Researcher: The site on this bacterial DUF3368 domain-containing protein features a tryptophan, set among alanines and other helical residues, with charged side chains nearby.

Target: MTRQWVVNASPLIVLTKINQVHLLSELCDEVVIPSGVVQEICIAPDNDPAKLWILNEGTIYIQDVKQIDPVIAAWGLGLGESHVLTWIYNNPGYEAILDDRAAKTAALALEIPVRGTLGVILLAKREGKVEAAKPIFEQLIQVGFRVSTQVLESALRLVDE

Starting binder: SSAQDEGLSPGERERRELIRALAQNFFNLEHAWREALAEGDLEEAENLRQAMIRLVKRNREKFRAYLRLKKEGYKFDLKYDTKEAERRLERLAQ

The predicted pose of the binder on its target:
């Protein structure tokens, strides 16, 4: 089984803040980070964890995206999100790693599989890459990840926590 | 491209490709909206409903062109283009 992910800025930002960005390469065979996502992350100060990671360890995953697919452009999404969806639309078989609601809606309309940051952590628990999901979810909340208590409780039930 | 696209300028082909892609986005959204309703996920259903409205309003001319091309016999190979979904699109595109 081959797992291929195209990762947006939000999951990268929070995963680097909590020191869990290693999960990306541990869970899938190919990671793609489009140039638009890189541009958005690099607006941050030089000490930003996501910026440091993308400019060092993450460079091997960067792929240039020149054009935004017209279907994507009509949604008014950000550059990184548009690149994520455009890449996948032109390269079937990838899953979008997205947290933003509007981007998820566009992805569903494009029949592109979507997994959020919580889903990455749940997958890591199921595949034994982390001992428990609950402490990691608590870290996500501490660094500003927005999620309802109901969604968190539902997610934890999926892995018997 | 198909036989119905013969003689179209590159610009008209590009426009029709965009119209087709937008229509597919709408029908996929409408389908996901119905599934969210069936599952009782009212928050997701509301978000999908609003996404449909926003999509049509920002692209009203393209969706009106879709409806016109369809009336003229132009064939779109679309998923989930039920009569109910098309009536919803027509109402939103007014």
């Amino acid at each position: 089984m081959t797992r291929q992910w195209v990762v947006n800025a939000s999951p990268l930002i929070v995963l680097t803040k909590i020191n869990q960005v290693h999960l990306l390469s541990e869970l899938c065979d190919e990671v793609v980070i489009p140039s638009g996502v890189v541009q958005e992350i690099c607006i941050a100060p030089d000490n930003d964890p996501a910026k440091l990671w993308i400019l060092n360890e993450g460079t091997i995953y960067i792929q240039d995206v020149k054009q935004i697919d017209p279907v994507i452009a009509a949604w008014g999404l950000g550059l990184g999100e548009s690149h994520v969806l455009t890449w996948i639309y032109n390269n079937p078989g990838y899953e979008a790693i997205l947290d933003d609601r509007a981007a998820k809606t566009a992805a569903l309309a494009l029949e592109i599989p979507v997994r959020g940051t919580l889903g990455v952590i749940l997958l890591a628990k199921r595949e034994g890459k982390v001992e428990a999901a609950k402490p990691i979810f608590e870290q996500l909340i501490q660094v500003g990840f927005r999620v309802s208590t109901q969604v968190l409780e539902s997610a934890l039930r999926l892995v018997d926590e | 491209s198909s036989a119905q696209d013969e003689g179209l300028s590159p610009g008209e082909r590009e426009r029709r490709e965009l119209i087709r892609a937008l229509a597919q986005n709408f029908f996929n959204l409408e389908h996901a909206w119905r599934e969210a309703l069936a599952e009782g996920d009212l928050e997701e259903a509301e978000n999908l409903r609003q996404a449909m409205i926003r999509l049509v309003k920002r692209n009203r001319e393209k969706f009106r062109a879709y409806l016109r091309l369809k009336k003229e016999g132009y064939k779109f190979d679309l998923k989930y283009d039920t009569k109910e979904a098309e009536r919803r699109l027509e109402r939103l595109a007014q």

How does this 94-residue minibinder sit there?

Modeller: All structures and binding effects here are computed, not measured. The binder's first helix lays Leu18 on the target's Pro70, Ala21 on Val71, and Asn25 and Asn28 on Ala109. Binder residues Leu29, Ala51 and Leu55 surround the target's Trp75, while Glu43 and Asn47 reach its Arg101.

Researcher: What does N25Y/E44V/N47Y do to the binder?

Modeller: It ranks worse, with no reliable placement on the target. Asn25 rests on the target's Ala109, Asn47 hydrogen-bonds to its Arg101, and Glu44 grazes its Leu108. The tyrosines may be too bulky, but their effects cannot be separated.

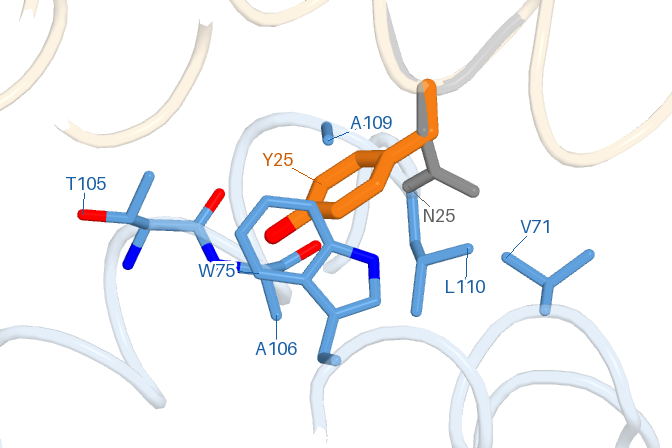
N25Y on the earlier pose near target Trp75 and Ala109, with the old side chain gray, the new orange and target residues blue. These views use one predicted model apiece and draw its polar contacts as dashes; only those that persist from model to model count as bonds in the text.

Researcher: And N28D/L29F/E43Y?

Modeller: The predicted effect is negative, and the pose is uncertain. Asn28 hydrogen-bonds to the target's Ala109 backbone, whereas aspartate lacks a side-chain donor and brings negative charge near the target's Glu111. Phenylalanine enlarges the residue against Trp75, and tyrosine cannot make Glu43's salt bridge to Arg101.

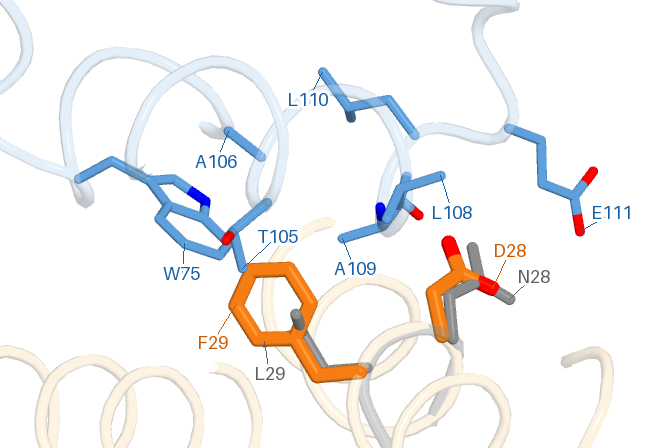
L29F and N28D on the earlier pose, beside target Trp75, Ala109 and Glu111.

Researcher: How does A21I/A51N/K79N fare?

Modeller: This mutant ranks worse and has no dependable pose. The two alanines lie against the target's Val71 and Trp75, so larger replacements might crowd them. The binder's Lys79 only brushes the target's Glu111.

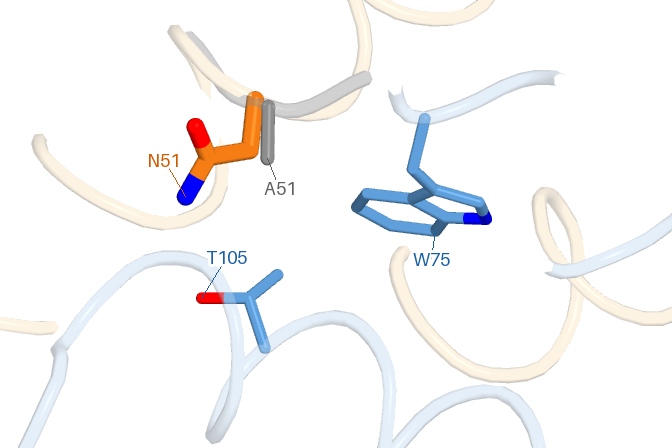
A51N on the earlier pose, near target Trp75 and Thr105.

Researcher: What about L18A/N25I/K79Y?

Modeller: It ranks worse, with its position unresolved. Alanine shortens the side chain covering the target's Pro70, isoleucine puts a branched hydrocarbon beside its Ala109, and tyrosine removes a charge near its Glu111. The starting binder remains the working design.

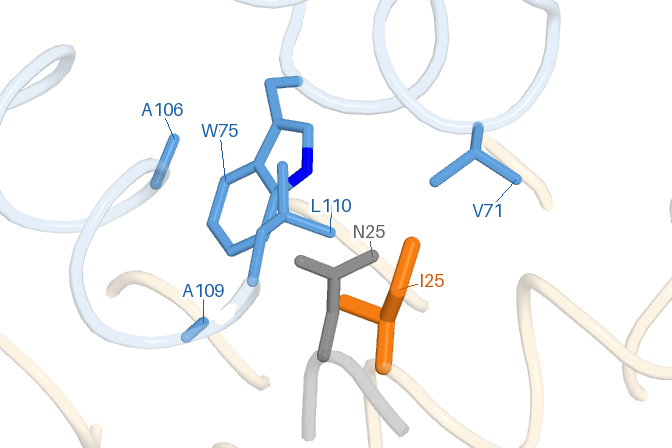
N25I with target Val71, Trp75 and Ala109.

Researcher: What happens with N25S/E43R/K75R?

Modeller: It ranks far better and becomes the working design. Ser25 keeps the packing on the target's Ala109 and adds a hydrogen bond to its backbone, plausibly because a small hydroxyl fits there. Elsewhere, the binder's Asn47 bonds to Thr105, Asn59 bonds to the Ala74 backbone, and Arg58 trades its backbone bond to Trp75 for packing on that residue.

Arg43 replaces a salt bridge with a like charge near the target's Arg101, which hardly explains the gain, and the binder's Arg75 makes no lasting contact. Serine is an attractive explanation, but it is not isolated.

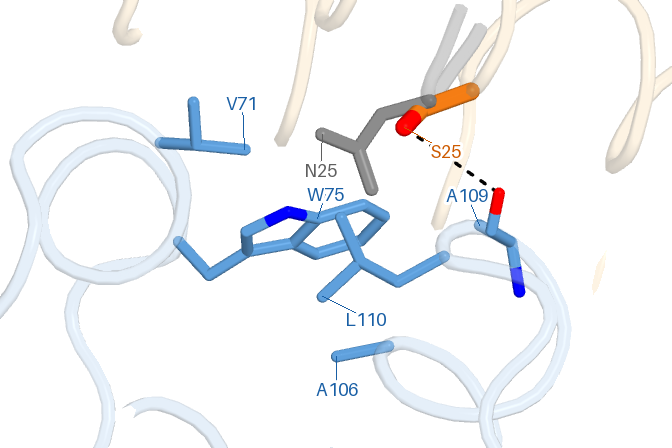
N25S with target Trp75, Ala109 and Leu110.

Researcher: From there, what does L18Y/S25V/N28W give?

Modeller: A strongly negative predicted effect, and a different pose. Position 18 moves from the target's Pro70 and Val71 to Thr105 and Leu108. Val25 and Trp28 land on its Trp75 and Ala74, giving up both hydrogen bonds to the Ala109 backbone. Those bonds may help hold the helix in register.

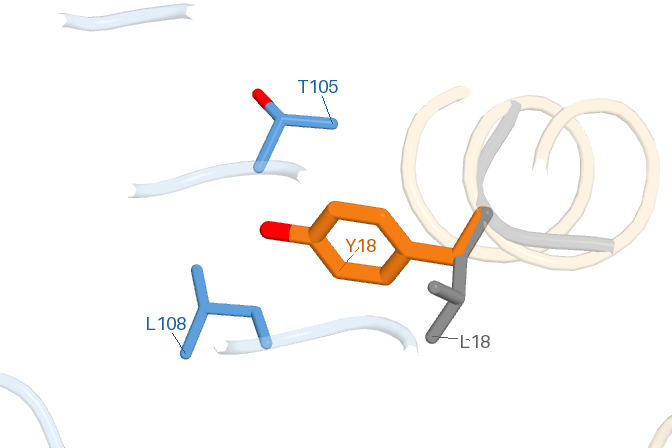
L18Y near target Thr105 and Leu108, with the old binder laid onto the new pose.

Researcher: And L29D/N59H/K79F?

Modeller: That ranks far worse, and no trustworthy pose emerges. Aspartate puts a charge where Leu29 packs on the target's Trp75 and Ala109, a probably costly burial. Histidine replaces the asparagine bonded to the Ala74 backbone, and phenylalanine cannot keep the salt bridge Lys79 now makes with Glu111.

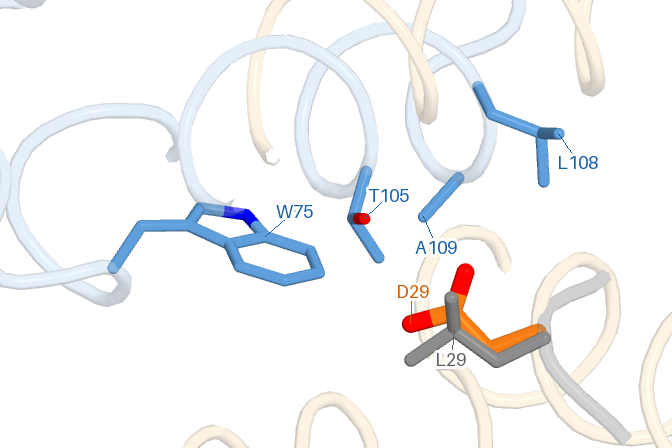
L29D on the earlier pose, near target Trp75 and Ala109.

Researcher: Where does N47Q/L48M/L55F land?

Modeller: It ranks much worse, without a settled pose. Asn47 packs on the target's Arg101 and bonds to its Thr105, a geometry the longer glutamine may miss. Leu48 only skims Thr105, while Leu55 lies on Trp75, where phenylalanine needs more room.

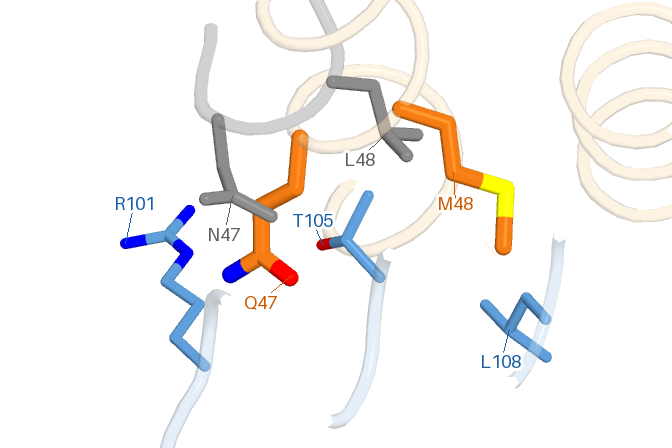
N47Q and L48M with target Arg101, Thr105 and Leu108.

Researcher: What about A21V/R43K/R58F?

Modeller: The predicted effect is negative. Val21 still meets the target's Val71, and Lys43 keeps the like charge near its Arg101. Phe58 rests on Ala74 and Gly76, losing arginine's bond to the Ala74 backbone and its packing on Trp75. That loss may matter, though the binder's Ser25 gains contact with Trp75.

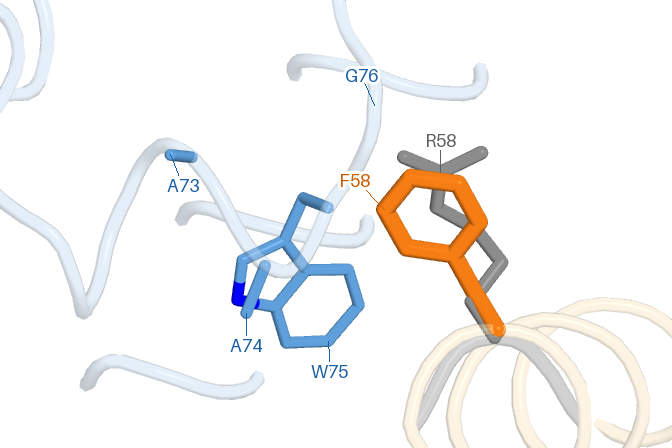
R58F with target Ala74, Trp75 and Gly76.

Researcher: How does S25R/N47H/A51M do?

Modeller: It ranks far worse and cannot be placed with confidence. Larger side chains replace both Ser25, bonded to the target's Ala109, and Asn47, bonded to its Thr105. Ala51, at the edge of Thr105, also grows. Crowding is a reasonable guess.

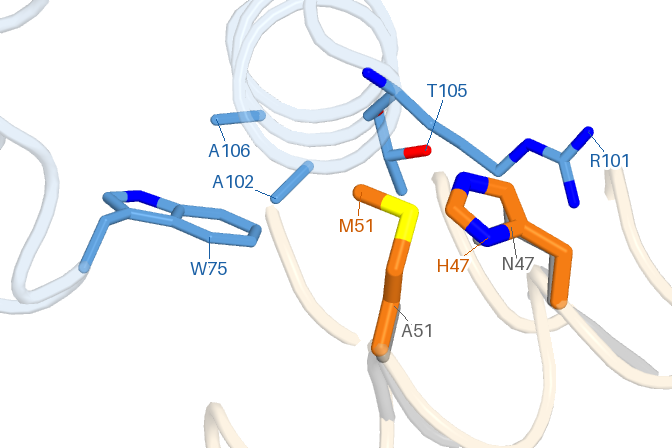
N47H and A51M on the earlier pose, near target Trp75, Arg101 and Thr105.

Researcher: And E17R/H31Y/K62A?

Modeller: This one ranks better, and all three mutations join the working design. Glu17 has no stable partner, but Arg17 forms a salt bridge with the target's Asp69. The binder's Asn28 also gains a hydrogen bond to Glu111. Positions 31 and 62 have no steady target contact before or after, so the charge reversal is the likeliest contributor, though indirect effects are possible.

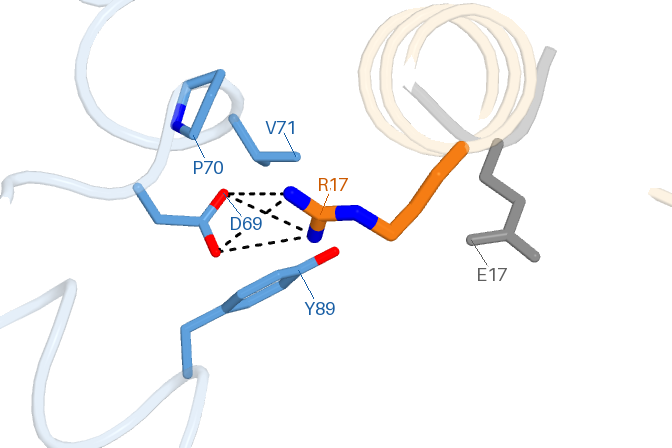
E17R with target Asp69, Pro70, Val71 and Tyr89.

Researcher: What follows from R17E/L18R/S25M?

Modeller: The predicted effect is strongly negative. Glu17 loses the bridge to the target's Asp69, and Arg18 scarcely reaches Val71, where leucine packs. Met25 touches Val71, Trp75, Ala109 and Leu110 but gives up serine's hydrogen bond. The binder's Ala21 and Leu22 also lose their packing, so broader contact at one position need not improve the whole interface.

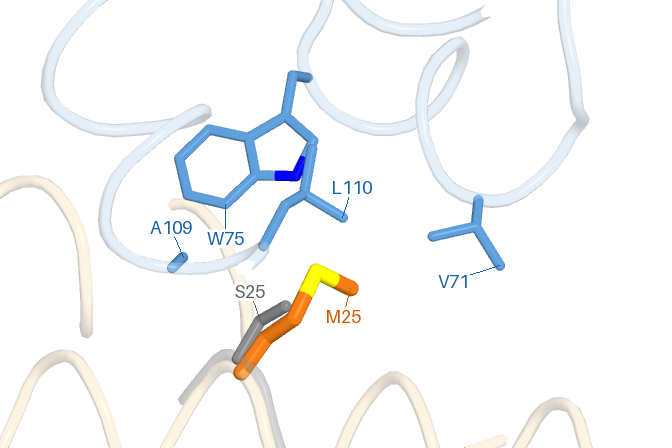
S25M with target Val71, Trp75, Ala109 and Leu110.

Researcher: What about R17M/L29I/L48Q?

Modeller: It ranks far worse. Uncharged Met17 loses the pairing with the target's Asp69. Ile29 still packs on its Trp75 and Ala109, and Gln48 lightly touches Thr105 and now Leu108. The salt bridge is the clearest loss, but the contacts may not explain so large a drop.

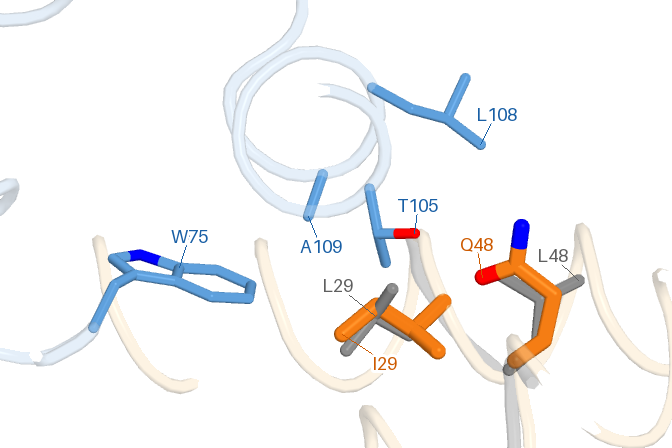
L29I and L48Q with target Trp75, Thr105, Leu108 and Ala109.

Researcher: And L18R/R43K/R58D?

Modeller: The mutant ranks much worse. Arg18 still packs on the target's Val71, though with a charge beside that nonpolar residue, and Lys43 stays near its Arg101. Short, acidic Asp58 loses arginine's contacts with Ala74 and Trp75, and the binder's Leu22 leaves Ala74. Since the Arg17 side chain is unchanged, other positions evidently matter too.

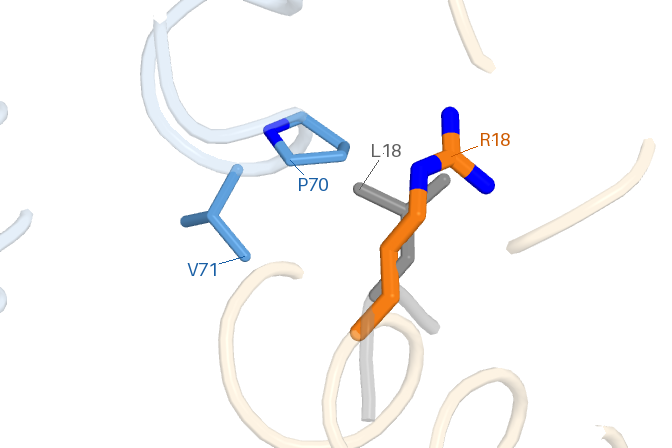
L18R with target Pro70 and Val71.

Researcher: What does R17T/S25G/L29V do?

Modeller: It ranks worse. Thr17 has no bridge to the target's Asp69, Gly25 loses the hydrogen bond and most contact with Ala109, and Val29 keeps Ala109 but no longer reaches Trp75. The binder's Ala32 picks up Leu108, apparently too little to compensate.

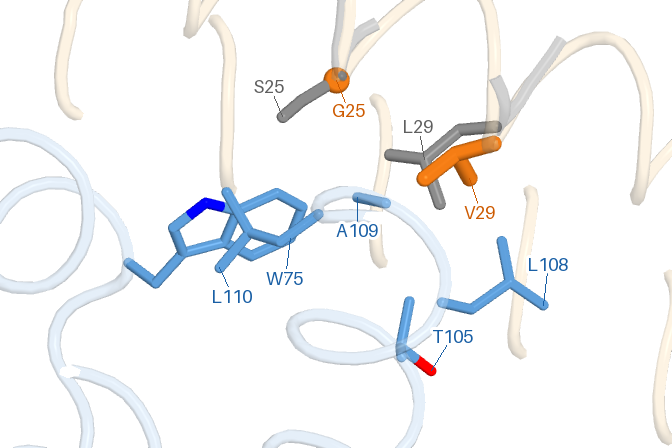
L29V and S25G with target Trp75, Leu108 and Ala109.

Researcher: Which design comes out best overall?

Modeller: The one carrying E17R/N25S/H31Y/E43R/K62A/K75R. It ranks far better than the start, and its interface is confidently predicted.

Final binder: SSAQDEGLSPGERERRRLIRALAQSFFNLEYAWREALAEGDLREAENLRQAMIRLVKRNREAFRAYLRLKKEGYRFDLKYDTKEAERRLERLAQ

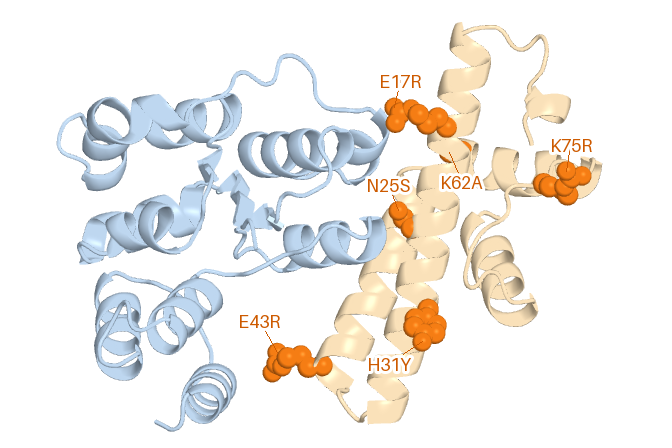
The final complex, with the target pale blue, the binder pale orange and side chains that differ from the start as orange spheres.

Researcher: So what does this target want from a binder?

Modeller: The predictions favor nonpolar packing framed by well-placed polar groups. Leu29 and Leu55 cover the target's Trp75, Leu18 and Ala21 meet its Val71, and Leu22 meets its Ala74. Small polar residues supply hydrogen bonds: Ser25 and Asn28 to the Ala109 backbone, Asn47 to Thr105, and Asn59 to the Ala74 backbone. Long, basic side chains suit the edges, with Arg17 pairing with Asp69, Lys79 with Glu111, and Arg58 spanning Ala74 and Trp75.

The predictions disfavor mutants that put bulk or glycine at binder position 25, charge at 18 or 29, larger residues at 47, or anything tried in place of arginine at 17 and 58. Every mutation comes with two others, so these preferences remain inferences.